# Side-chain replacements in a nanobody designed against ribosomal protein L11 methyltransferase

The target was ribosomal protein L11 methyltransferase from Betaproteobacteria.

Target sequence: MDTQLKNGESVLDYGCGSGILTIASLKLGAGSAVGVDIDEQAIRASKDNAEQNNVDAQFFLPDGLPQGQFDVVVANILANPLRMLGEMLAARTKQGGRIVLSGLLDEQIEELSGIYSQWFDLDPAETEEGWARLSGTKR

Starting nanobody, numbered sequentially along the chain: EVQLVESGGGLVQAGGSLRLSCAASGSISSIDFMGWYRQAPGKQRVVVASILPFGLIYYSNSVKGRFTISRDNAKNTVYLQMNSLKPEDTAVYYCWLLTEGFQFYWGQGTQVTVSS

Folding the sequences together gives this model.
């Protein structure tokens, strides 16, 4: 609701699972989209899904993610990785770019906001049914 | 099986507004990927607006600022509020849904006609 994709933007889907968001972003006009997941089976499934859907999406294990920055970074992963990966995710977000952290519990908002405000101007957190989403703009 | 039923189309003068609705039913696990295509006479279908997971929303450049997509998860329904309508917006508007299994579904479409 508070993060709009624009034509030609680059997207990092961190925690991509089946790759569905990575693939859908390209079909909707993203200029490029990259998915990352720690699960090797998820990466294989994502590549197969991209091929079947005729999109040029790329998928990597974290160690294999090529250098570069993205206009939009989405991280739908557990809070412990989010605590540890803040500097890396910020480094991957272009100046003026957007980050979205999803899958948070209400009680985790204050802590993660404190960490990510080091690099981002954060929007007010959004909550639904006990889950929270945190987004912001890279300074 | 998934069924999509669009409603809310019609004839409207330029500058006017319409609100389209799309109710999804059937074997649906999620409506996290829903949106609208349109097809103008003699042209290909093009994406108009989409809702994606994690609060992500896409609008085509031709409708940005004039159209608003929203959803009601309890009703499995997505809406398209269309303001400041132009004759160029005349088209059949199709609701679509993408499932987790990568299956696309389209509705029958609803005609929107904008007179000058």

All structures and outcomes reported here were predicted by a structural model and, although plausible, have not been verified by measurement.

## 1. Phe102→Leu

With Phe102→Leu in CDR3, the binder was predicted to bind far worse than the starting design, which served as the initial reference. Phe102 had rested against the target's helical residues Ile20, Ile23 and Asn49, whereas the variant could not be placed reliably. Leucine is also hydrophobic, so the size or flat shape of the ring probably mattered.

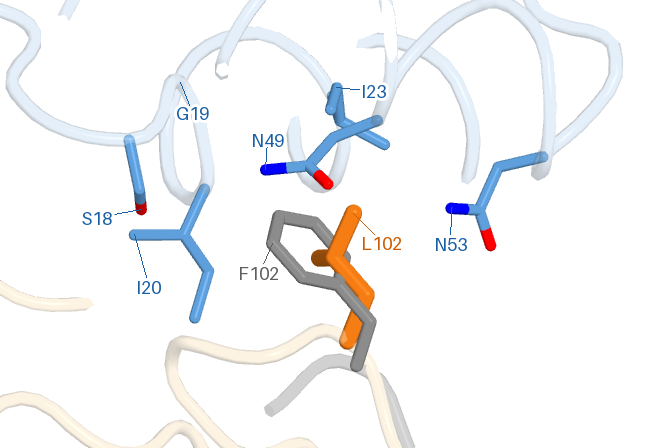
Binder Phe102→Leu, with the old side chain in gray, the new one in orange and target residues, including Ile20, Ile23 and Asn49, in blue. The close-ups each come from a single predicted structure, whose polar contacts are dashed; some don't hold up in repeat predictions, and the text doesn't count them.

## 2. Pro53→Gly/Tyr58→Phe/Thr99→Asn

Pro53→Gly/Tyr58→Phe/Thr99→Asn left predicted binding about the same and was not adopted. In CDR2, Phe58 still lay against target Asn7 and Leu28 but lacked tyrosine's hydrogen bond to Asn7, suggesting that this bond was dispensable. Gly53 gave up a marginal contact with target Leu21, while Asn99 in CDR3 grazed target Ile20 as threonine had.

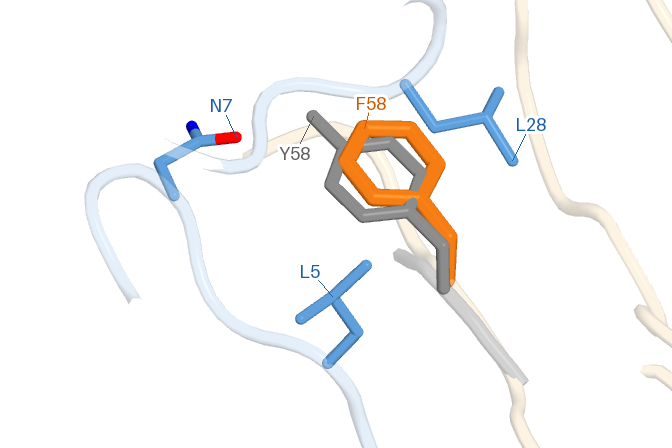
Binder Tyr58→Phe beside target Leu5, Asn7 and Leu28.

## 3. Phe33→Pro

The CDR1 replacement Phe33→Pro roughly matched the reference in silico and was not retained. Phenylalanine had covered target Ile20, Leu21 and Ala24. Proline reached only Ile20, and binder Leu98 lost its own contact with that residue. The aromatic ring at this position therefore appeared nonessential.

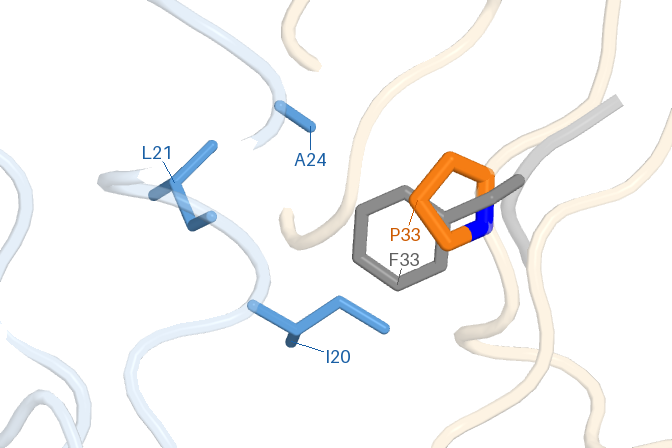
Binder Phe33→Pro beside target Ile20, Leu21 and Ala24.

## 4. Phe54→Leu/Tyr59→Ile/Phe102→Ala

Predicted binding was far weaker after Phe54→Leu/Tyr59→Ile/Phe102→Ala. In the reference, CDR2 residue Phe54 sat against target Leu21, Val74, Asn76 and Ser102, and binder Tyr59 against target Gln4. The variant removed both rings along with that of Phe102 and yielded no dependable complex. Given variant 1, the loss of Phe102 alone might have sufficed.

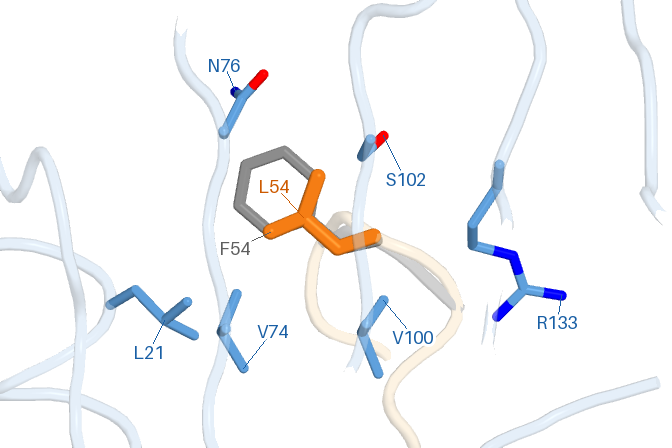
Binder Phe54→Leu near target Leu21, Val74, Asn76 and Ser102.

## 5. Ser50→Val

Ser50→Val in CDR2 made a much poorer predicted binder. Serine had fitted against Leu28 on the target helix, and with valine no binding arrangement was credible. Although a hydrophobic group might seem suited to a leucine neighbor, the branched side chain may have lacked room, or the serine hydroxyl may have supported the local binder structure.

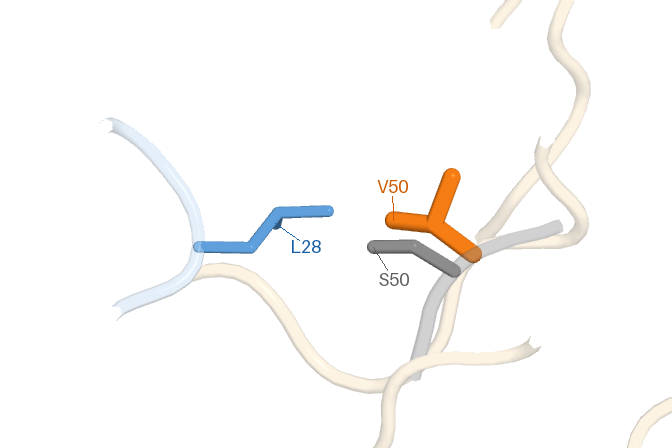
Binder Ser50→Val next to target Leu28.

## 6. Pro53→Leu/Tyr58→Phe/Phe104→Glu

The variant Pro53→Leu/Tyr58→Phe/Phe104→Glu was predicted to bind far better and became the reference. Phe58 gave up the hydrogen bond to target Asn7, stayed against Asn7 and Leu28, and also reached Gly29. Binder Phe54 gained a backbone hydrogen bond to target Arg133. Pro53 and the CDR3 residue Phe104 had only brushed target Leu21 and Lys27, respectively, and their successors made no persistent contact.

These modest changes did not fully explain so large a gain. No single replacement could be credited, especially as Tyr58→Phe had also been part of the neutral variant 2.

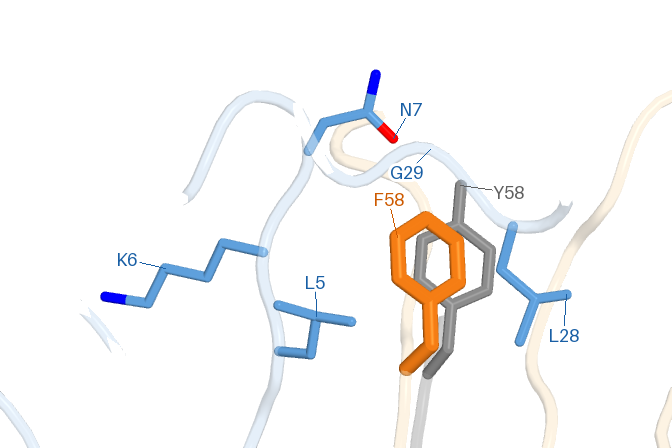
Binder Tyr58→Phe near target Asn7, Leu28 and Gly29.

## 7. Ile57→Thr

Ile57→Thr in CDR2 underperformed the new reference in silico. Threonine preserved the contact with target Asp2 and the main-chain hydrogen bonds to the target strand at Thr3 and Leu5. However, binder Phe54 lost target Leu21, Val74 and Asn76, while binder Leu53 picked up Leu21. The smaller, more polar residue may have acted indirectly by shifting the loop.

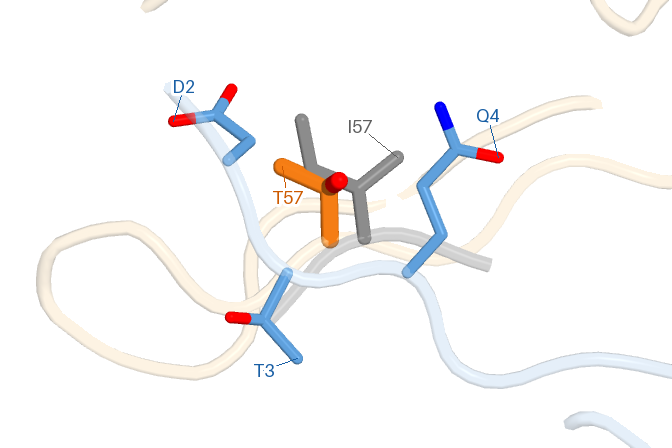
Binder Ile57→Thr alongside target Asp2, Thr3 and Gln4.

## 8. Phe33→Glu/Ser50→Thr/Phe58→Ile

Combining Phe33→Glu/Ser50→Thr/Phe58→Ile gave much weaker predicted binding, with no trustworthy placement on the target. Glutamate put a charge where Phe33 had met the target's nonpolar Ile20, Leu21 and Ala24. The other replacements both altered partners of target Leu28, and threonine was branched like the valine of variant 5. Any of the three could have contributed.

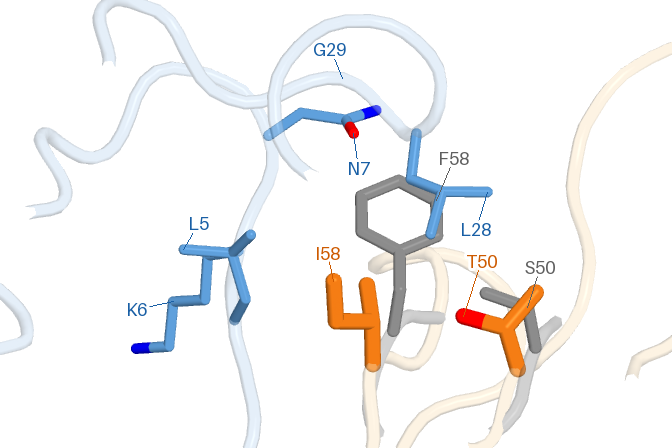
Binder Phe58→Ile and Ser50→Thr near target Asn7, Leu28 and Gly29.

## 9. Leu56→Ile/Glu100→Asp/Phe102→Tyr

Leu56→Ile/Glu100→Asp/Phe102→Tyr was a far poorer predicted binder. In CDR2, Ile56 kept target Leu21 but lost Thr3, and in CDR3, position 100 still only skimmed target Ile20. Tyr102 retained the phenylalanine's contacts, added target Asn53 and hydrogen-bonded to the target backbone at Ser18 and Ile20. The contacts did not readily explain the decline, although burying a hydroxyl can cost more than its hydrogen bonds return.

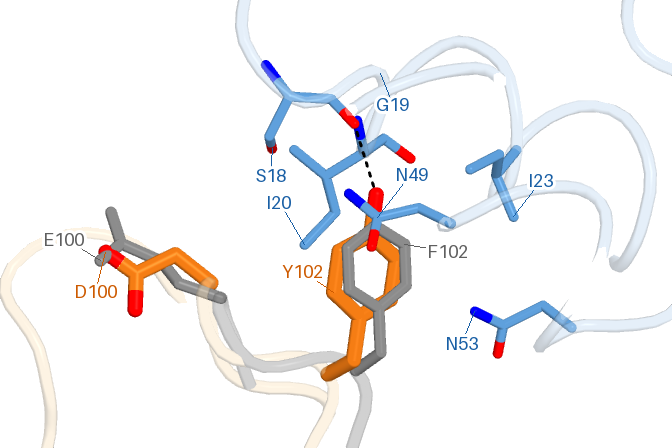
Binder Phe102→Tyr and Glu100→Asp with target Ser18, Ile20, Ile23, Asn49 and Asn53.

## 10. Ser50→Glu/Phe54→Trp/Tyr59→His

With Ser50→Glu/Phe54→Trp/Tyr59→His, all in CDR2, the nanobody was predicted to bind much worse. Its position on the target became too uncertain to assign contacts. A charge beside target Leu28 and a larger ring at the patch around target Val74 were both plausible causes, and neither could be separated from the change opposite target Gln4.

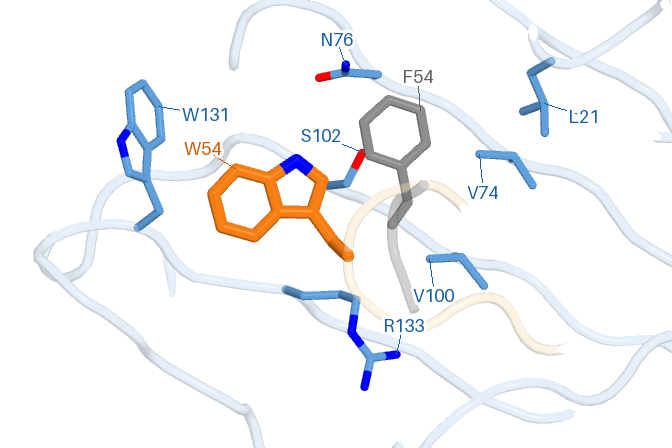
Binder Phe54→Trp near target Leu21, Val74, Asn76, Ser102 and Trp131.

## 11. Thr99→Asn

Predicted binding was essentially unchanged by Thr99→Asn, and the reference was kept. Both of these small polar side chains made only glancing contact with target Ile20. Together with variant 2, this suggested that position 99 of CDR3 was peripheral to the interface.

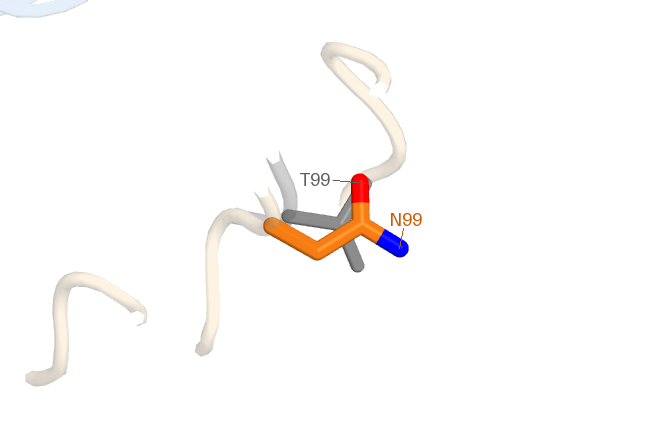
Binder Thr99→Asn, with no target residue near enough to be drawn.

## 12. Phe54→Tyr/Ile57→Lys/Phe58→Tyr

In silico, Phe54→Tyr/Ile57→Lys/Phe58→Tyr underperformed by a wide margin. Tyr54 kept the existing contacts and added a hydrogen bond to target Asn76, while Lys57 added a salt bridge to target Asp2. Tyr58 hydrogen-bonded to the backbone of target Leu28 but no longer rested on Asn7 or Gly29. The new polar interactions may not have repaid the cost of stripping water from these groups.

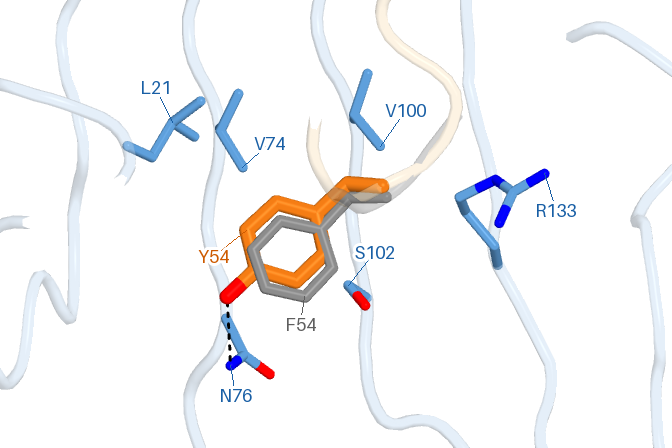
Binder Phe54→Tyr near target Leu21, Val74, Asn76, Ser102 and Arg133.

## 13. Phe54→Ile

The single replacement Phe54→Ile made predicted binding far weaker. Isoleucine held on to target Ser102 and the backbone hydrogen bond to target Arg133 but missed Leu21, Val74 and Asn76. Binder Leu52 also lost target Leu21 and Leu28, and binder Leu56 exchanged target Leu21 for Leu5. The phenyl ring apparently bridged the target's helix and strands and helped seat the rest of CDR2.

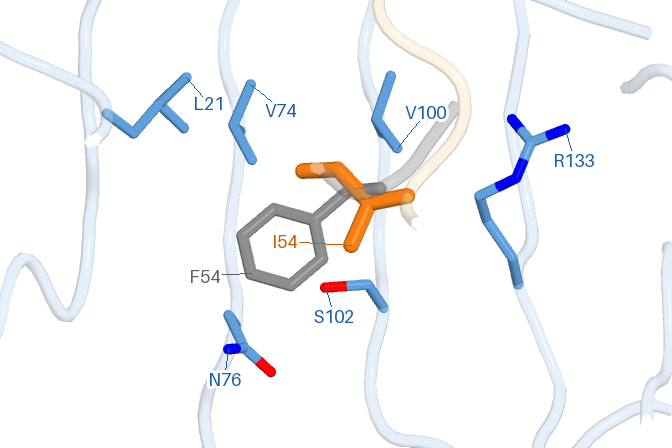
Binder Phe54→Ile with target Leu21, Val74, Asn76, Ser102 and Arg133.

## 14. Ser50→Ala/Leu52→Tyr/Phe102→Gln

Ser50→Ala/Leu52→Tyr/Phe102→Gln was predicted to bind far worse, and no reliable complex emerged. Alanine removed the hydroxyl near target Leu28, tyrosine added bulk where Leu52 had met target Leu21 and Leu28, and glutamine replaced the ring facing target Ile20 and Ile23. The result agreed with earlier losses of Phe102 and so revealed little about the two CDR2 replacements.

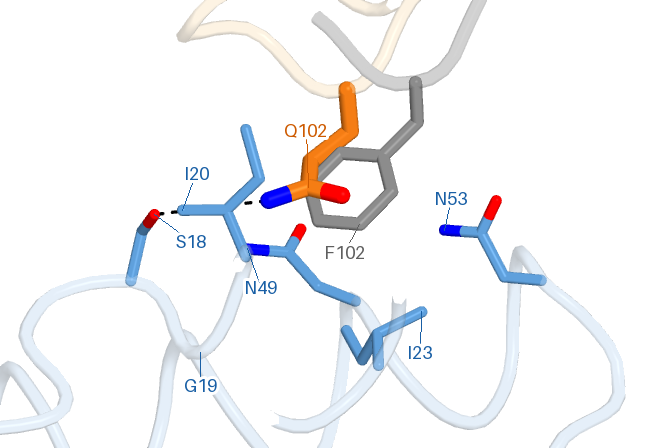
Binder Phe102→Gln near target Ile20, Ile23 and Asn49.

## 15. Phe33→His

Phe33→His produced a poorer predicted binder. Histidine contacted target Ile20, Leu21 and Ala24 just as phenylalanine had, but binder Leu56 lost target Thr3 and Leu21. A polar ring was probably less suited to this nonpolar helix face, and the disturbance seemed to spread from CDR1 to CDR2.

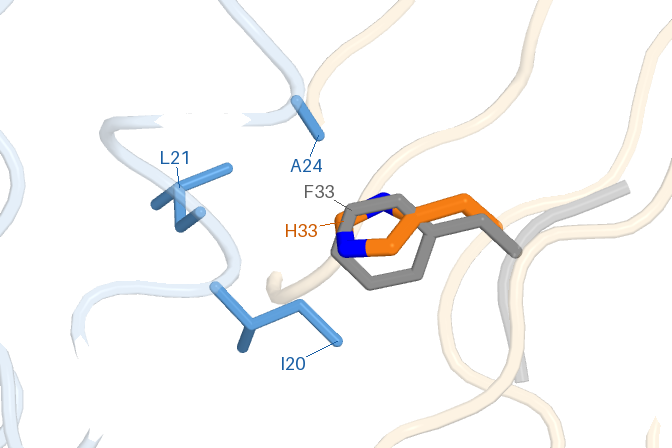
Binder Phe33→His beside target Ile20, Leu21 and Ala24.

## 16. Phe33→Pro

Applied to the reference from variant 6, Phe33→Pro outperformed it in silico and was carried forward as the new reference. Proline only lightly touched target Ile20 and Ala24, but other binder residues rearranged. Leu52 gained target Ala24, Leu53 gained target Ile20 and Phe58 gained target Lys6, while Leu56 lost target Leu21 and Leu98 lost target Ile20.

The same replacement had been neutral in variant 3, so its benefit depended on the surrounding sequence. Removing the large aromatic ring may have let CDR2, now carrying Leu53, settle closer to the helix.

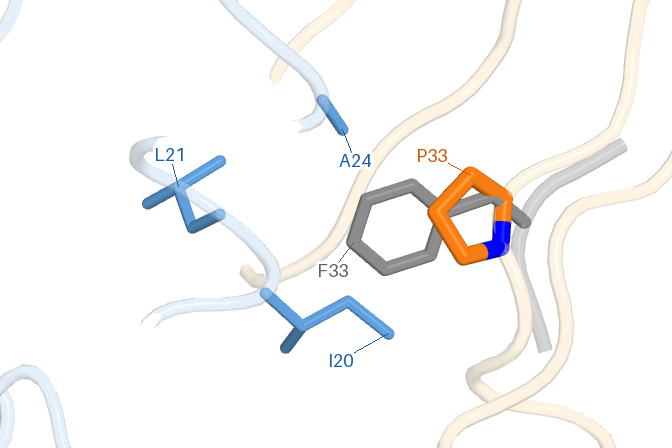
Binder Phe33→Pro with target Ile20, Leu21 and Ala24.

## 17. Gly55→Ile/Phe58→Leu/Tyr59→His

Predicted binding was weaker with Gly55→Ile/Phe58→Leu/Tyr59→His in CDR2. Ile55 traded glycine's main-chain hydrogen bond to target Thr3 for contacts with target Val74, Val100 and Ser102. It may have displaced binder Phe54, which lost target Leu21, Val74 and Asn76. Leu58 kept target Leu5 and Leu28 but not Lys6 or Asn7, and His59 met target Gln4 only loosely. Closer contact of binder Pro33 with target Ala24 and a hydrogen bond from binder Tyr37 to the backbone of target Lys27 did not compensate.

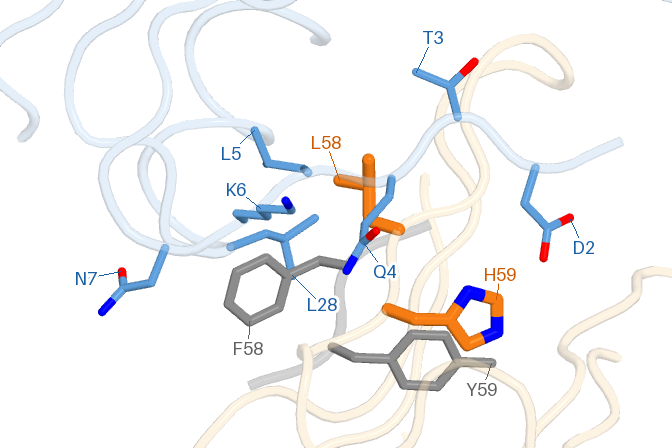
Binder Phe58→Leu and Tyr59→His with target Asp2 through Asn7 and Leu28.

## 18. Leu52→Ala/Phe58→Lys/Leu98→Phe

Leu52→Ala/Phe58→Lys/Leu98→Phe greatly underperformed the reference in silico. Leu52 had covered target Leu21, Ala24 and Leu28, whereas alanine scarcely reached the two leucines. Lys58 hydrogen-bonded to target Asn7 and the Leu28 backbone but lost Lys6, and binder Gly55 lost its bond to target Thr3. In CDR3, Phe98 extended beyond target Ala24 to Ile20, Ile23, Lys27 and Asn53, and binder Glu100 gained target Ile20. The broader CDR3 contact seemingly could not offset the loss of hydrophobic packing in CDR2.

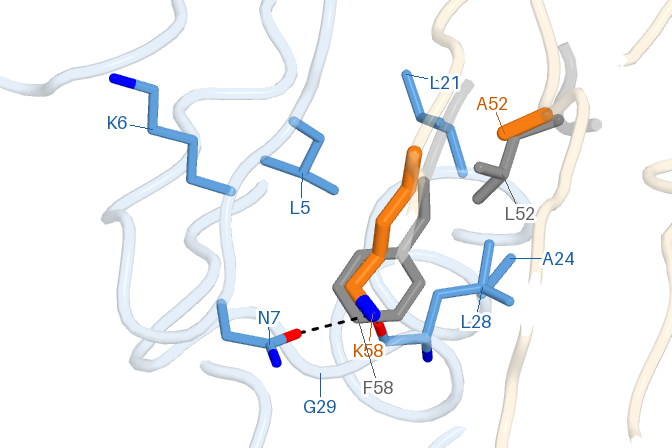
Binder Phe58→Lys and Leu52→Ala with target Leu5, Asn7, Leu21, Ala24 and Leu28.

## Best design and what the predictions favored

Variant 16 was the best overall, carrying Phe33→Pro/Pro53→Leu/Tyr58→Phe/Phe104→Glu. It was predicted to bind far better than the starting design, and its interface was modelled with moderate confidence.

Final sequence: EVQLVESGGGLVQAGGSLRLSCAASGSISSIDPMGWYRQAPGKQRVVVASILLFGLIFYSNSVKGRFTISRDNAKNTVYLQMNSLKPEDTAVYYCWLLTEGFQEYWGQGTQVTVSS

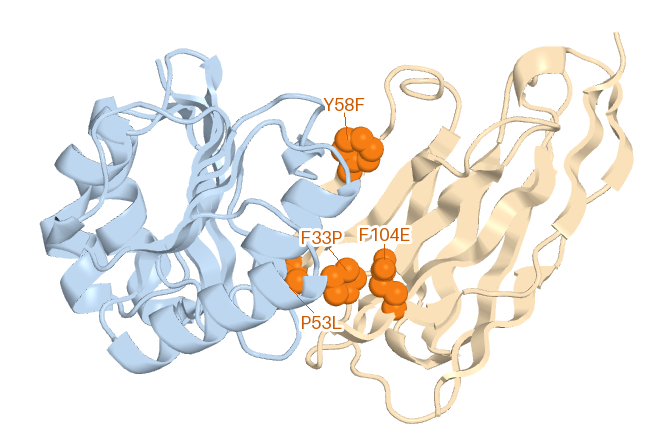
The whole final complex, with the target in pale blue, the binder in pale orange and side chains that differ from the start as orange spheres.

The predictions favored a largely hydrophobic binder surface along the target helix from Ile20 to Leu28, with a phenylalanine in both CDR2 and CDR3. Binder Phe54 spanned target Leu21, Val74, Asn76 and Ser102, while binder Phe102 covered target Ser18, Ile20, Ile23, Asn49 and Asn53. An aliphatic replacement of either ring alone sharply weakened predicted binding. Target Leu28 was enclosed by binder Val47, Ser50, Leu52, Phe58 and Trp96, and every variant lacking the small serine at position 50 fared far worse. Binder Gly55 and Ile57 paired through their main chains with the target's N-terminal strand, with isoleucine preferred over threonine at 57.

At binder position 33, nonpolar residues were favored, and proline surpassed phenylalanine only after the replacements of variant 6. Among those, Leu53 finally lay on target Ile20 and Glu104 formed a salt bridge with target Lys27, although neither contribution was isolated. The predictions argued against crowding Phe54, shortening Leu52, giving up the ring at 58 or bringing polar groups into the hydrophobic contacts, mostly on evidence from combined replacements. Overall, they favored close nonpolar packing and intact main-chain pairing over additional side-chain hydrogen bonds.